# A minibinder against a Caudoviricetes nuclease

## The starting interface

The starting design was an 83-residue helical minibinder against a nuclease from an unclassified Caudoviricetes virus.

Target, possibly one domain of the protein: MTARFYPAQVVRWLDGDTLEVDIDQGFNGRQREHVRLLDYDAPESHQPLHDAATARAEELAPIGAWVTLESHKNSARSFIRWLGRIHLDDGRDVAKVLEAEGLTKAVALKLQL

Starting binder: DESDEELLEVIDVVRRIFEKLLRRAEKSGDPSDRRKLKRMAETLASLIIVFKENNPNPPSSERHKLKRASDVVSAALAFLERQ

Here is the predicted structure of the unmutated complex.
Amino acid sequence: MTARFYPAQVVRWLDGDTLEVDIDQGFNGRQREHVRLLDYDAPESHQPLHDAATARAEELAPIGAWVTLESHKNSARSFIRWLGRIHLDDGRDVAKVLEAEGLTKAVALKLQL
Amino acid sequence: DESDEELLEVIDVVRRIFEKLLRRAEKSGDPSDRRKLKRMAETLASLIIVFKENNPNPPSSERHKLKRASDVVSAALAFLERQ
């Protein structure tokens, strides 16, 4: 599947792996969408580390920040959320940072056991 | 142990985020910040407990990181009690 890249502005983070963005589609076209990050599972709202993952995502890509959205969107008719990656100005991938820092569902599950 | 090393890194990341939240909560007075602070205090305390159970006699460098994390939890609890 071929990825597409868009300038996007962060509207809010719902949790560490899901955010709302305004996508710049060119010709002053803007579209507000929810994006689910690939290859990363944030802790669920009832799990430990949920707030930490959300706060860290907000720190990396604050509300109002411009980022590059790497989109793996397939079909508008069946699409509930865009799937993709958020790339920061310094080249980092938000999901990869959160994963590397251990702010994950897997670590949260270990804490509940 | 790789698992314990990862857990200590998580503790340090969470501690840093928690300190920022504590400073925000002290300034804002927002009930939402206070609830987040309480949840993160419980999370950080749990991380410390799990780490200590797995490492009952840690070396000096690990003890130092654990003490920093414990101190932040204590500071947050003191702030929450001043309500």

All structures and binding changes here came from computer prediction, and none was measured in the lab.

On binder helix 1, V10 lay against the target's L49 and G102, V13 against E101 and L103, and I17 against A52 and R56. The binder's R16 and K20 formed salt bridges with E59, although R16 also sat near the like-charged R56. On helix 2, R39 paired with the target's D51, M40 covered D51 and A52, T43 met L49, and L47 met L111.

Each mutant was made from the incumbent, the best design up to that point, and compared with it.

## Along the target's L49 loop and D51–E59 helix

M40I replaced the methionine that covered the target's D51 and A52. The mutant showed far poorer predicted binding and was dropped. It could not be placed reliably on the target, so its contacts were unknown. Isoleucine branches close to the backbone and may have fitted this spot less well than flexible methionine.

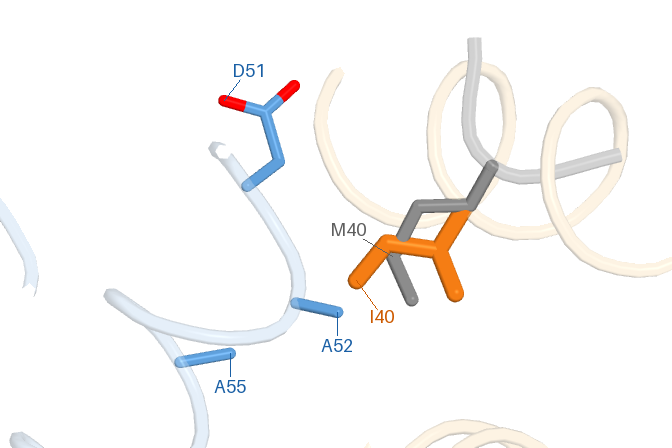
M40I beside target D51, A52 and A55, with the old side chain gray, the new one orange and target residues blue. These views use one predicted model apiece and draw its polar contacts as dashes; only those that persist from model to model count as bonds in the text.

V10L lengthened a helix 1 side chain that touched the target's L49 and G102. It was predicted to leave the binder far better able to bind, and became the incumbent. Leucine kept both contacts and also reached L103. The extra carbon probably filled nonpolar space between the two target loops.

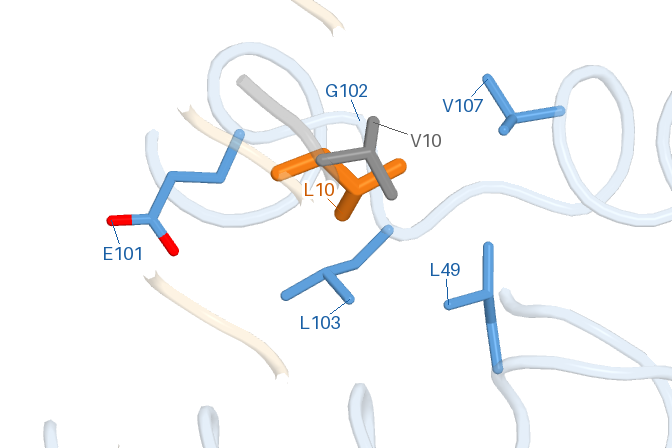
V10L with target L49, E101, G102, L103 and V107.

I17V trimmed the residue resting on the target's A52 and R56. The prediction placed it above the incumbent, and it was carried forward with V10L. Valine held both contacts and added A55, while the binder's V13 gained R56 and its V14 gained A52. A smaller side chain may have let the two helices settle closer together.

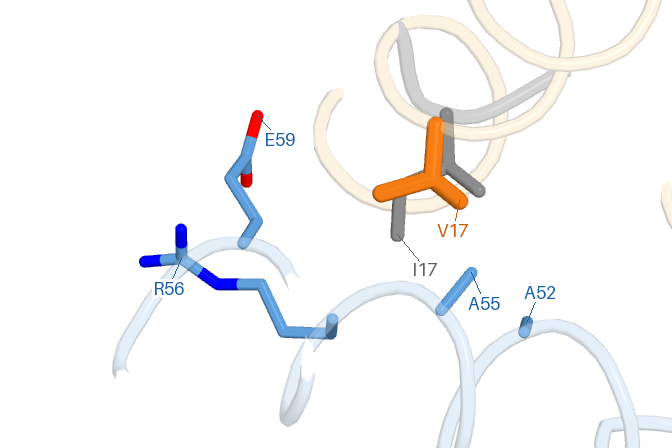
I17V with target A52, A55, R56 and E59.

K20E reversed the charge of a lysine paired with the target's E59. Predicted binding was essentially unchanged, and lysine stayed. The glutamate made no lasting target contact. The lost salt bridge was apparently worth little, perhaps because water competes well for charges at the edge of an interface.

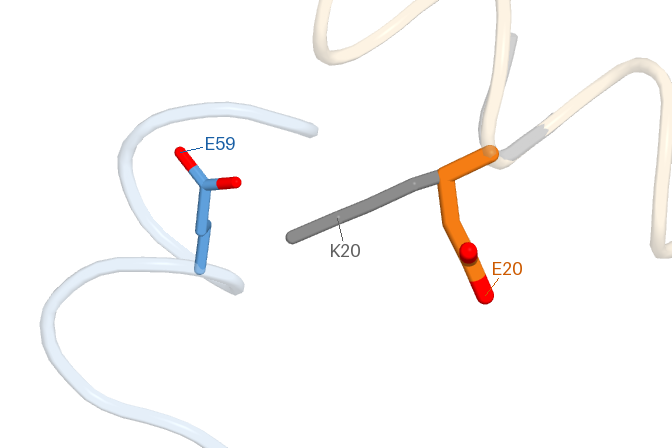
K20E with target E59.

## Binder helices 2 and 3

S46M replaced a helix 2 serine that had no consistent contact with the target. The mutant was expected to be better able to bind, and the incumbent became V10L+I17V+S46M. Methionine reached the target's L111, which the binder's L47 already touched. Its long nonpolar chain probably buried more of that leucine.

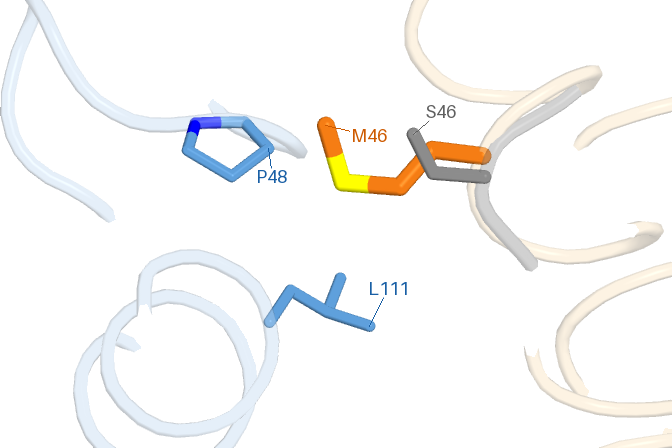
S46M with target P48 and L111.

H64R changed a helix 3 histidine that did not engage the target. Modelling put it about level with the incumbent, and it was not kept. Arginine found no partner either, which likely explained the lack of effect.

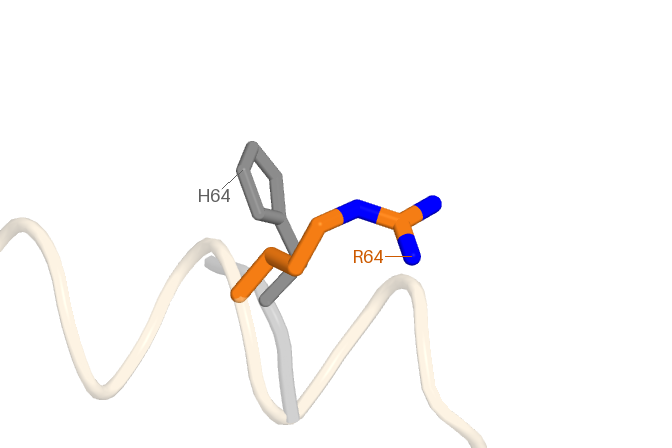
H64R, with no target residue near enough to draw.

E42D shortened a helix 2 glutamate with no regular target partner. The mutant showed much the same predicted binding and was set aside. Aspartate preserved the charge and likewise stayed clear of the target.

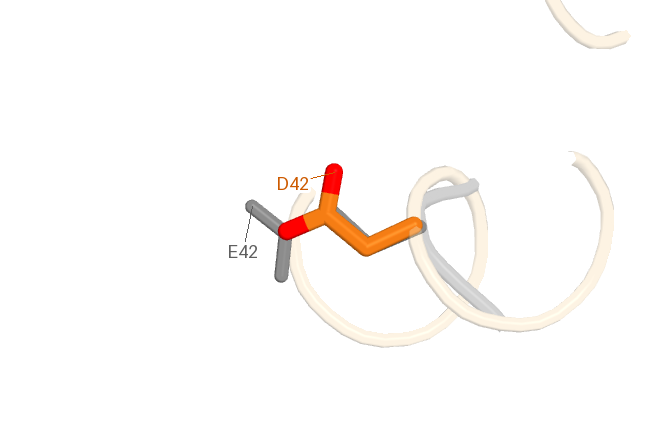
E42D, with no target residue in range to draw.

## The E101 side, the L49 loop and the binder's third helix

V13F put an aromatic ring in place of the valine that lay against the target's R56 and E101. It was predicted to leave the binder far less able to bind, and was discarded. No trustworthy bound arrangement emerged. The ring was plausibly too large for the space between those target residues.

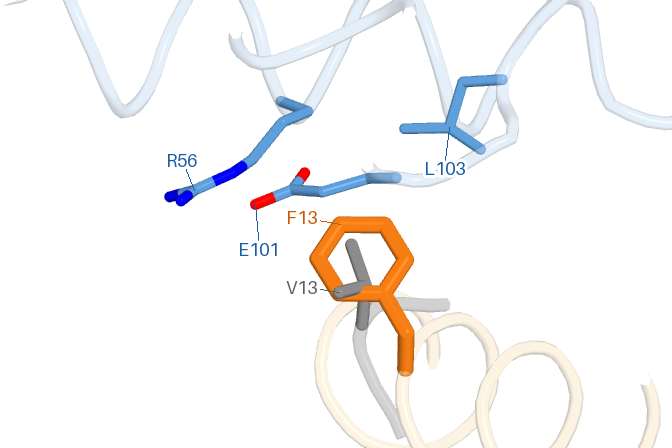
V13F with target R56, E101 and L103.

T43S removed a methyl group from the threonine touching the target's P48 and L49. The calculation placed it roughly level with the incumbent, which kept threonine. Serine still touched L49 and made a hydrogen bond to its backbone, but no longer met P48. Elsewhere the binder's M46 picked up P48 and its L10 lost L49. These gains and losses may have cancelled.

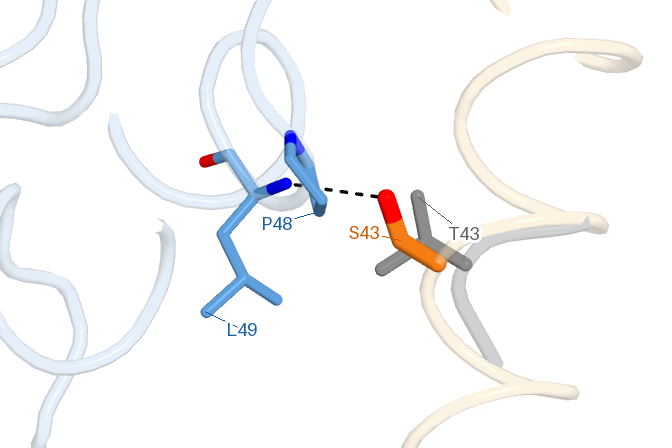
T43S with target P48 and L49.

M40I was tried again, now on V10L+I17V+S46M, where methionine still covered the target's D51 and A52. The mutant showed poorer predicted binding and was not adopted. This time isoleucine could be seen touching the same two residues. The binder's K20 gained packing against E59, but V13 lost R56, R16 lost its salt bridge to E59, and K36 lost its contact with D51. The branched side chain seemed to shift how the binder sat, at a cost to contacts on both helices.

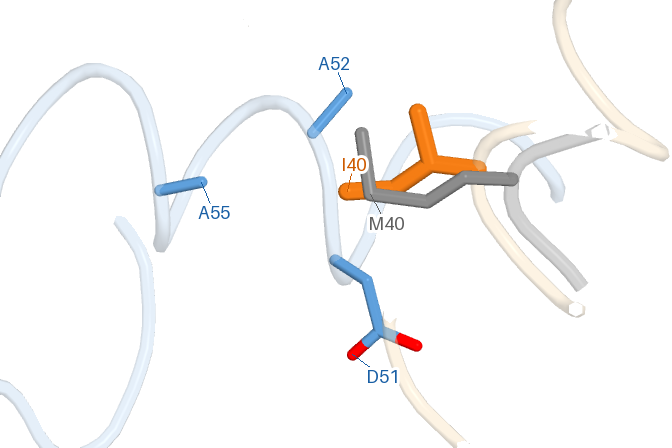
M40I on the later design, with target D51, A52 and A55.

S61T added a methyl group to a helix 3 serine that made no sustained target contact. The binder was expected to be about as able to bind as before, and serine was retained. Threonine also stayed out of contact, so it presumably had little to influence.

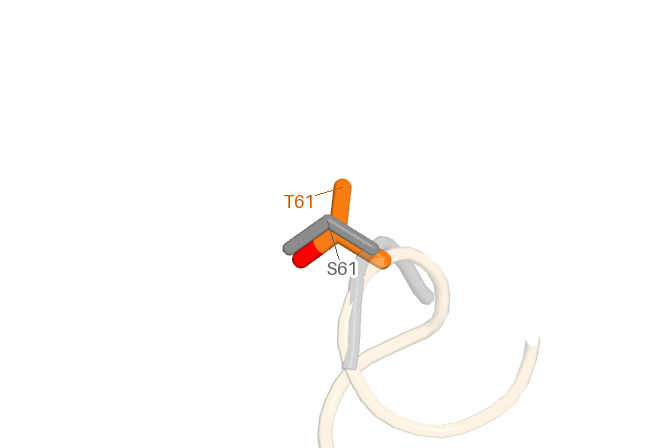
S61T, with no target residue close enough to be shown.

## The D51 and L111 contacts, and the middle of helix 1

R39E reversed the charge of the arginine that formed a salt bridge with the target's D51. The prediction ranked it below the incumbent, and arginine stayed. Glutamate put a negative charge near D51, so the likely cost was a lost pairing together with repulsion.

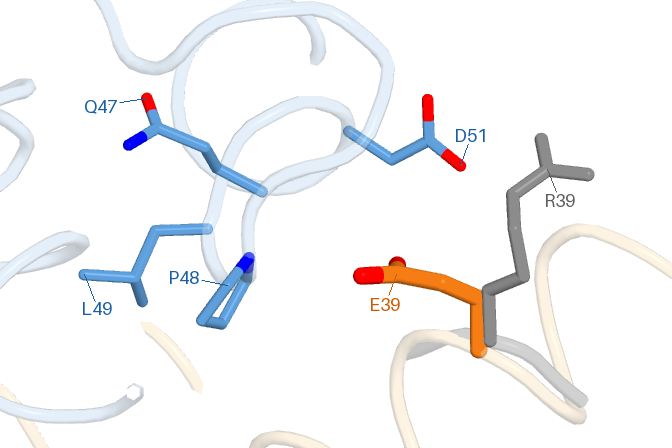
R39E with target Q47, P48, L49 and D51.

L47K introduced a charge where leucine lay against the target's L111. The mutant showed far poorer predicted binding and was dropped. Its position on the target was too uncertain to read contacts from. Lysine's charged tip would be costly to bury against a leucine, which may explain the loss.

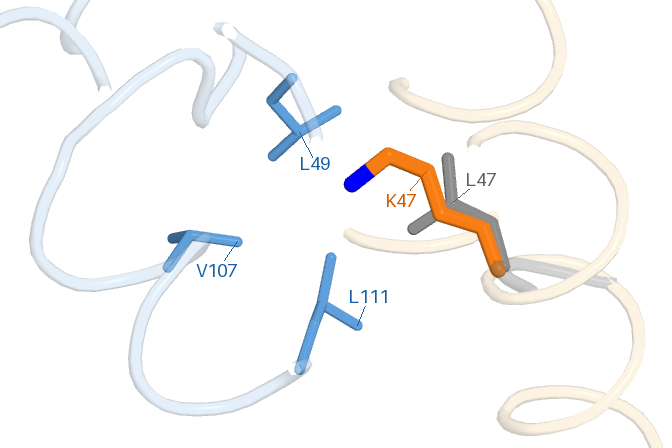
L47K laid onto the earlier design's pose, with target L49, V107 and L111.

V14F enlarged the valine that rested on the target's A52. It was predicted to leave the binder less able to bind, and was not carried forward. Phenylalanine kept A52 and reached L49, and the binder's L21 gained A55, but its T43 lost L49. The ring may have crowded the target loop away from helix 2, so the added contacts brought no net benefit.

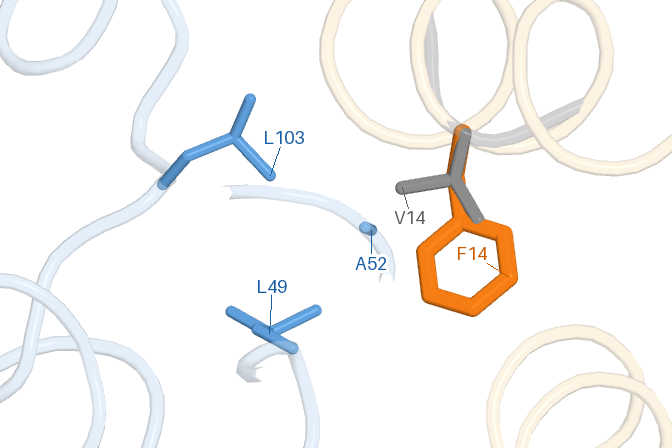
V14F with target L49, A52 and L103.

V13I added one carbon to the valine against the target's R56 and E101. Modelling placed it about even with the incumbent, and valine remained. Isoleucine touched the same two residues. The site seemed to have room for an extra methyl group, though not for the ring tried earlier.

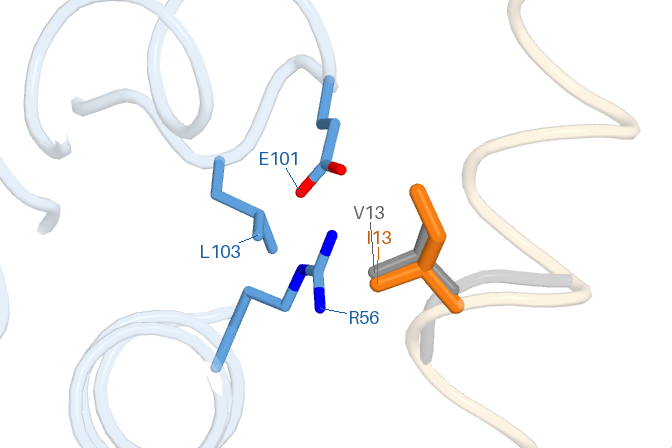
V13I with target R56, E101 and L103.

V14M put a long, flexible side chain in place of the valine on the target's A52. Predicted binding was far poorer, and the change was discarded. The mutant gave no dependable bound structure. Together with V14F, this suggested limited room at position 14, although the contacts did not explain why methionine fared worse than phenylalanine.

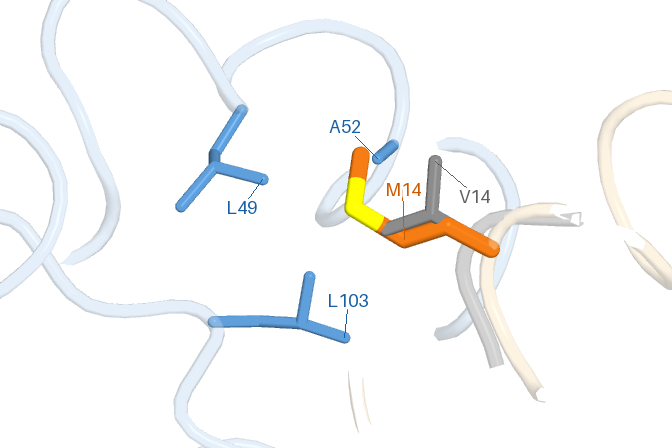
V14M laid onto the earlier design's pose, with target L49, A52 and L103.

R39K swapped the arginine paired with the target's D51 for another positive residue. The mutant was expected to be less able to bind, and arginine was kept. Lysine only grazed the target's S45 and D51, without the salt bridge. Charge alone was evidently not enough, and arginine's reach and broad hydrogen-bonding tip probably mattered.

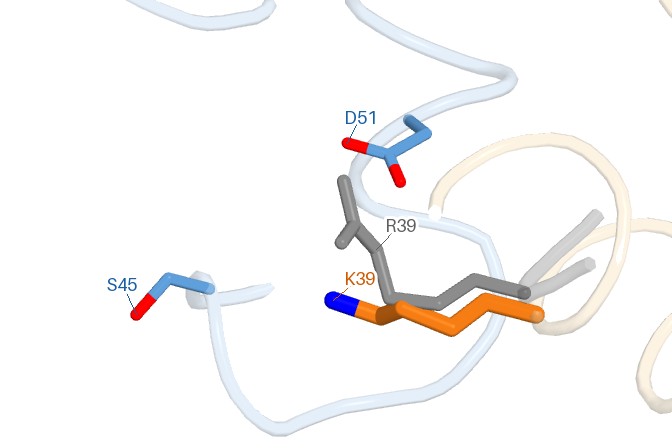
R39K with target S45 and D51.

## The final complex

The best design was V10L+I17V+S46M. Its interface was modelled with confidence, and its predicted binding was far better than that of the starting design.

Final binder: DESDEELLELIDVVRRVFEKLLRRAEKSGDPSDRRKLKRMAETLAMLIIVFKENNPNPPSSERHKLKRASDVVSAALAFLERQ

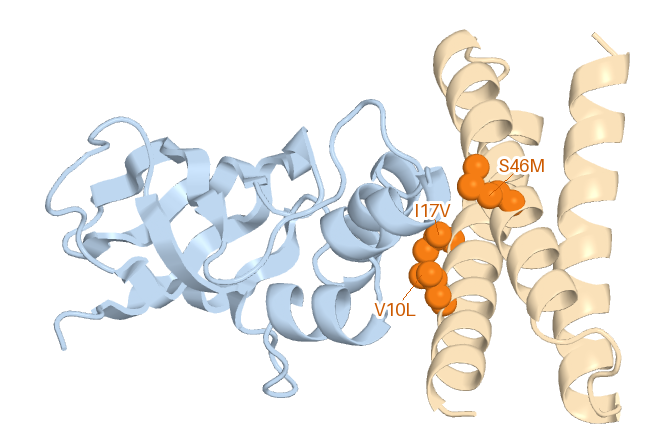
The whole final complex, with the target pale blue, the binder pale orange and the side chains that differ from the start as orange spheres.

## What the target wants from a binder

The predictions favored nonpolar side chains sized to each site. On binder helix 1, that meant leucine at 10 to span the target's L49, G102 and L103, valine at 14 and 17 against the helix carrying A52, and valine or isoleucine at 13 against R56 and E101. On helix 2, they favored methionine at 40 over the target's D51 and A52, with methionine at 46 and leucine at 47 sharing L111.

Of the two salt bridges tested, only that from the binder's R39 to the target's D51 appeared important, and lysine could not stand in for arginine. Position 43 accepted threonine or serine, and the changes at 20, 42, 61 and 64 made little predicted difference.

The changes to avoid, according to the predictions, were phenylalanine at 13, phenylalanine or methionine at 14, isoleucine at 40, lysine at 47, and glutamate or lysine at 39.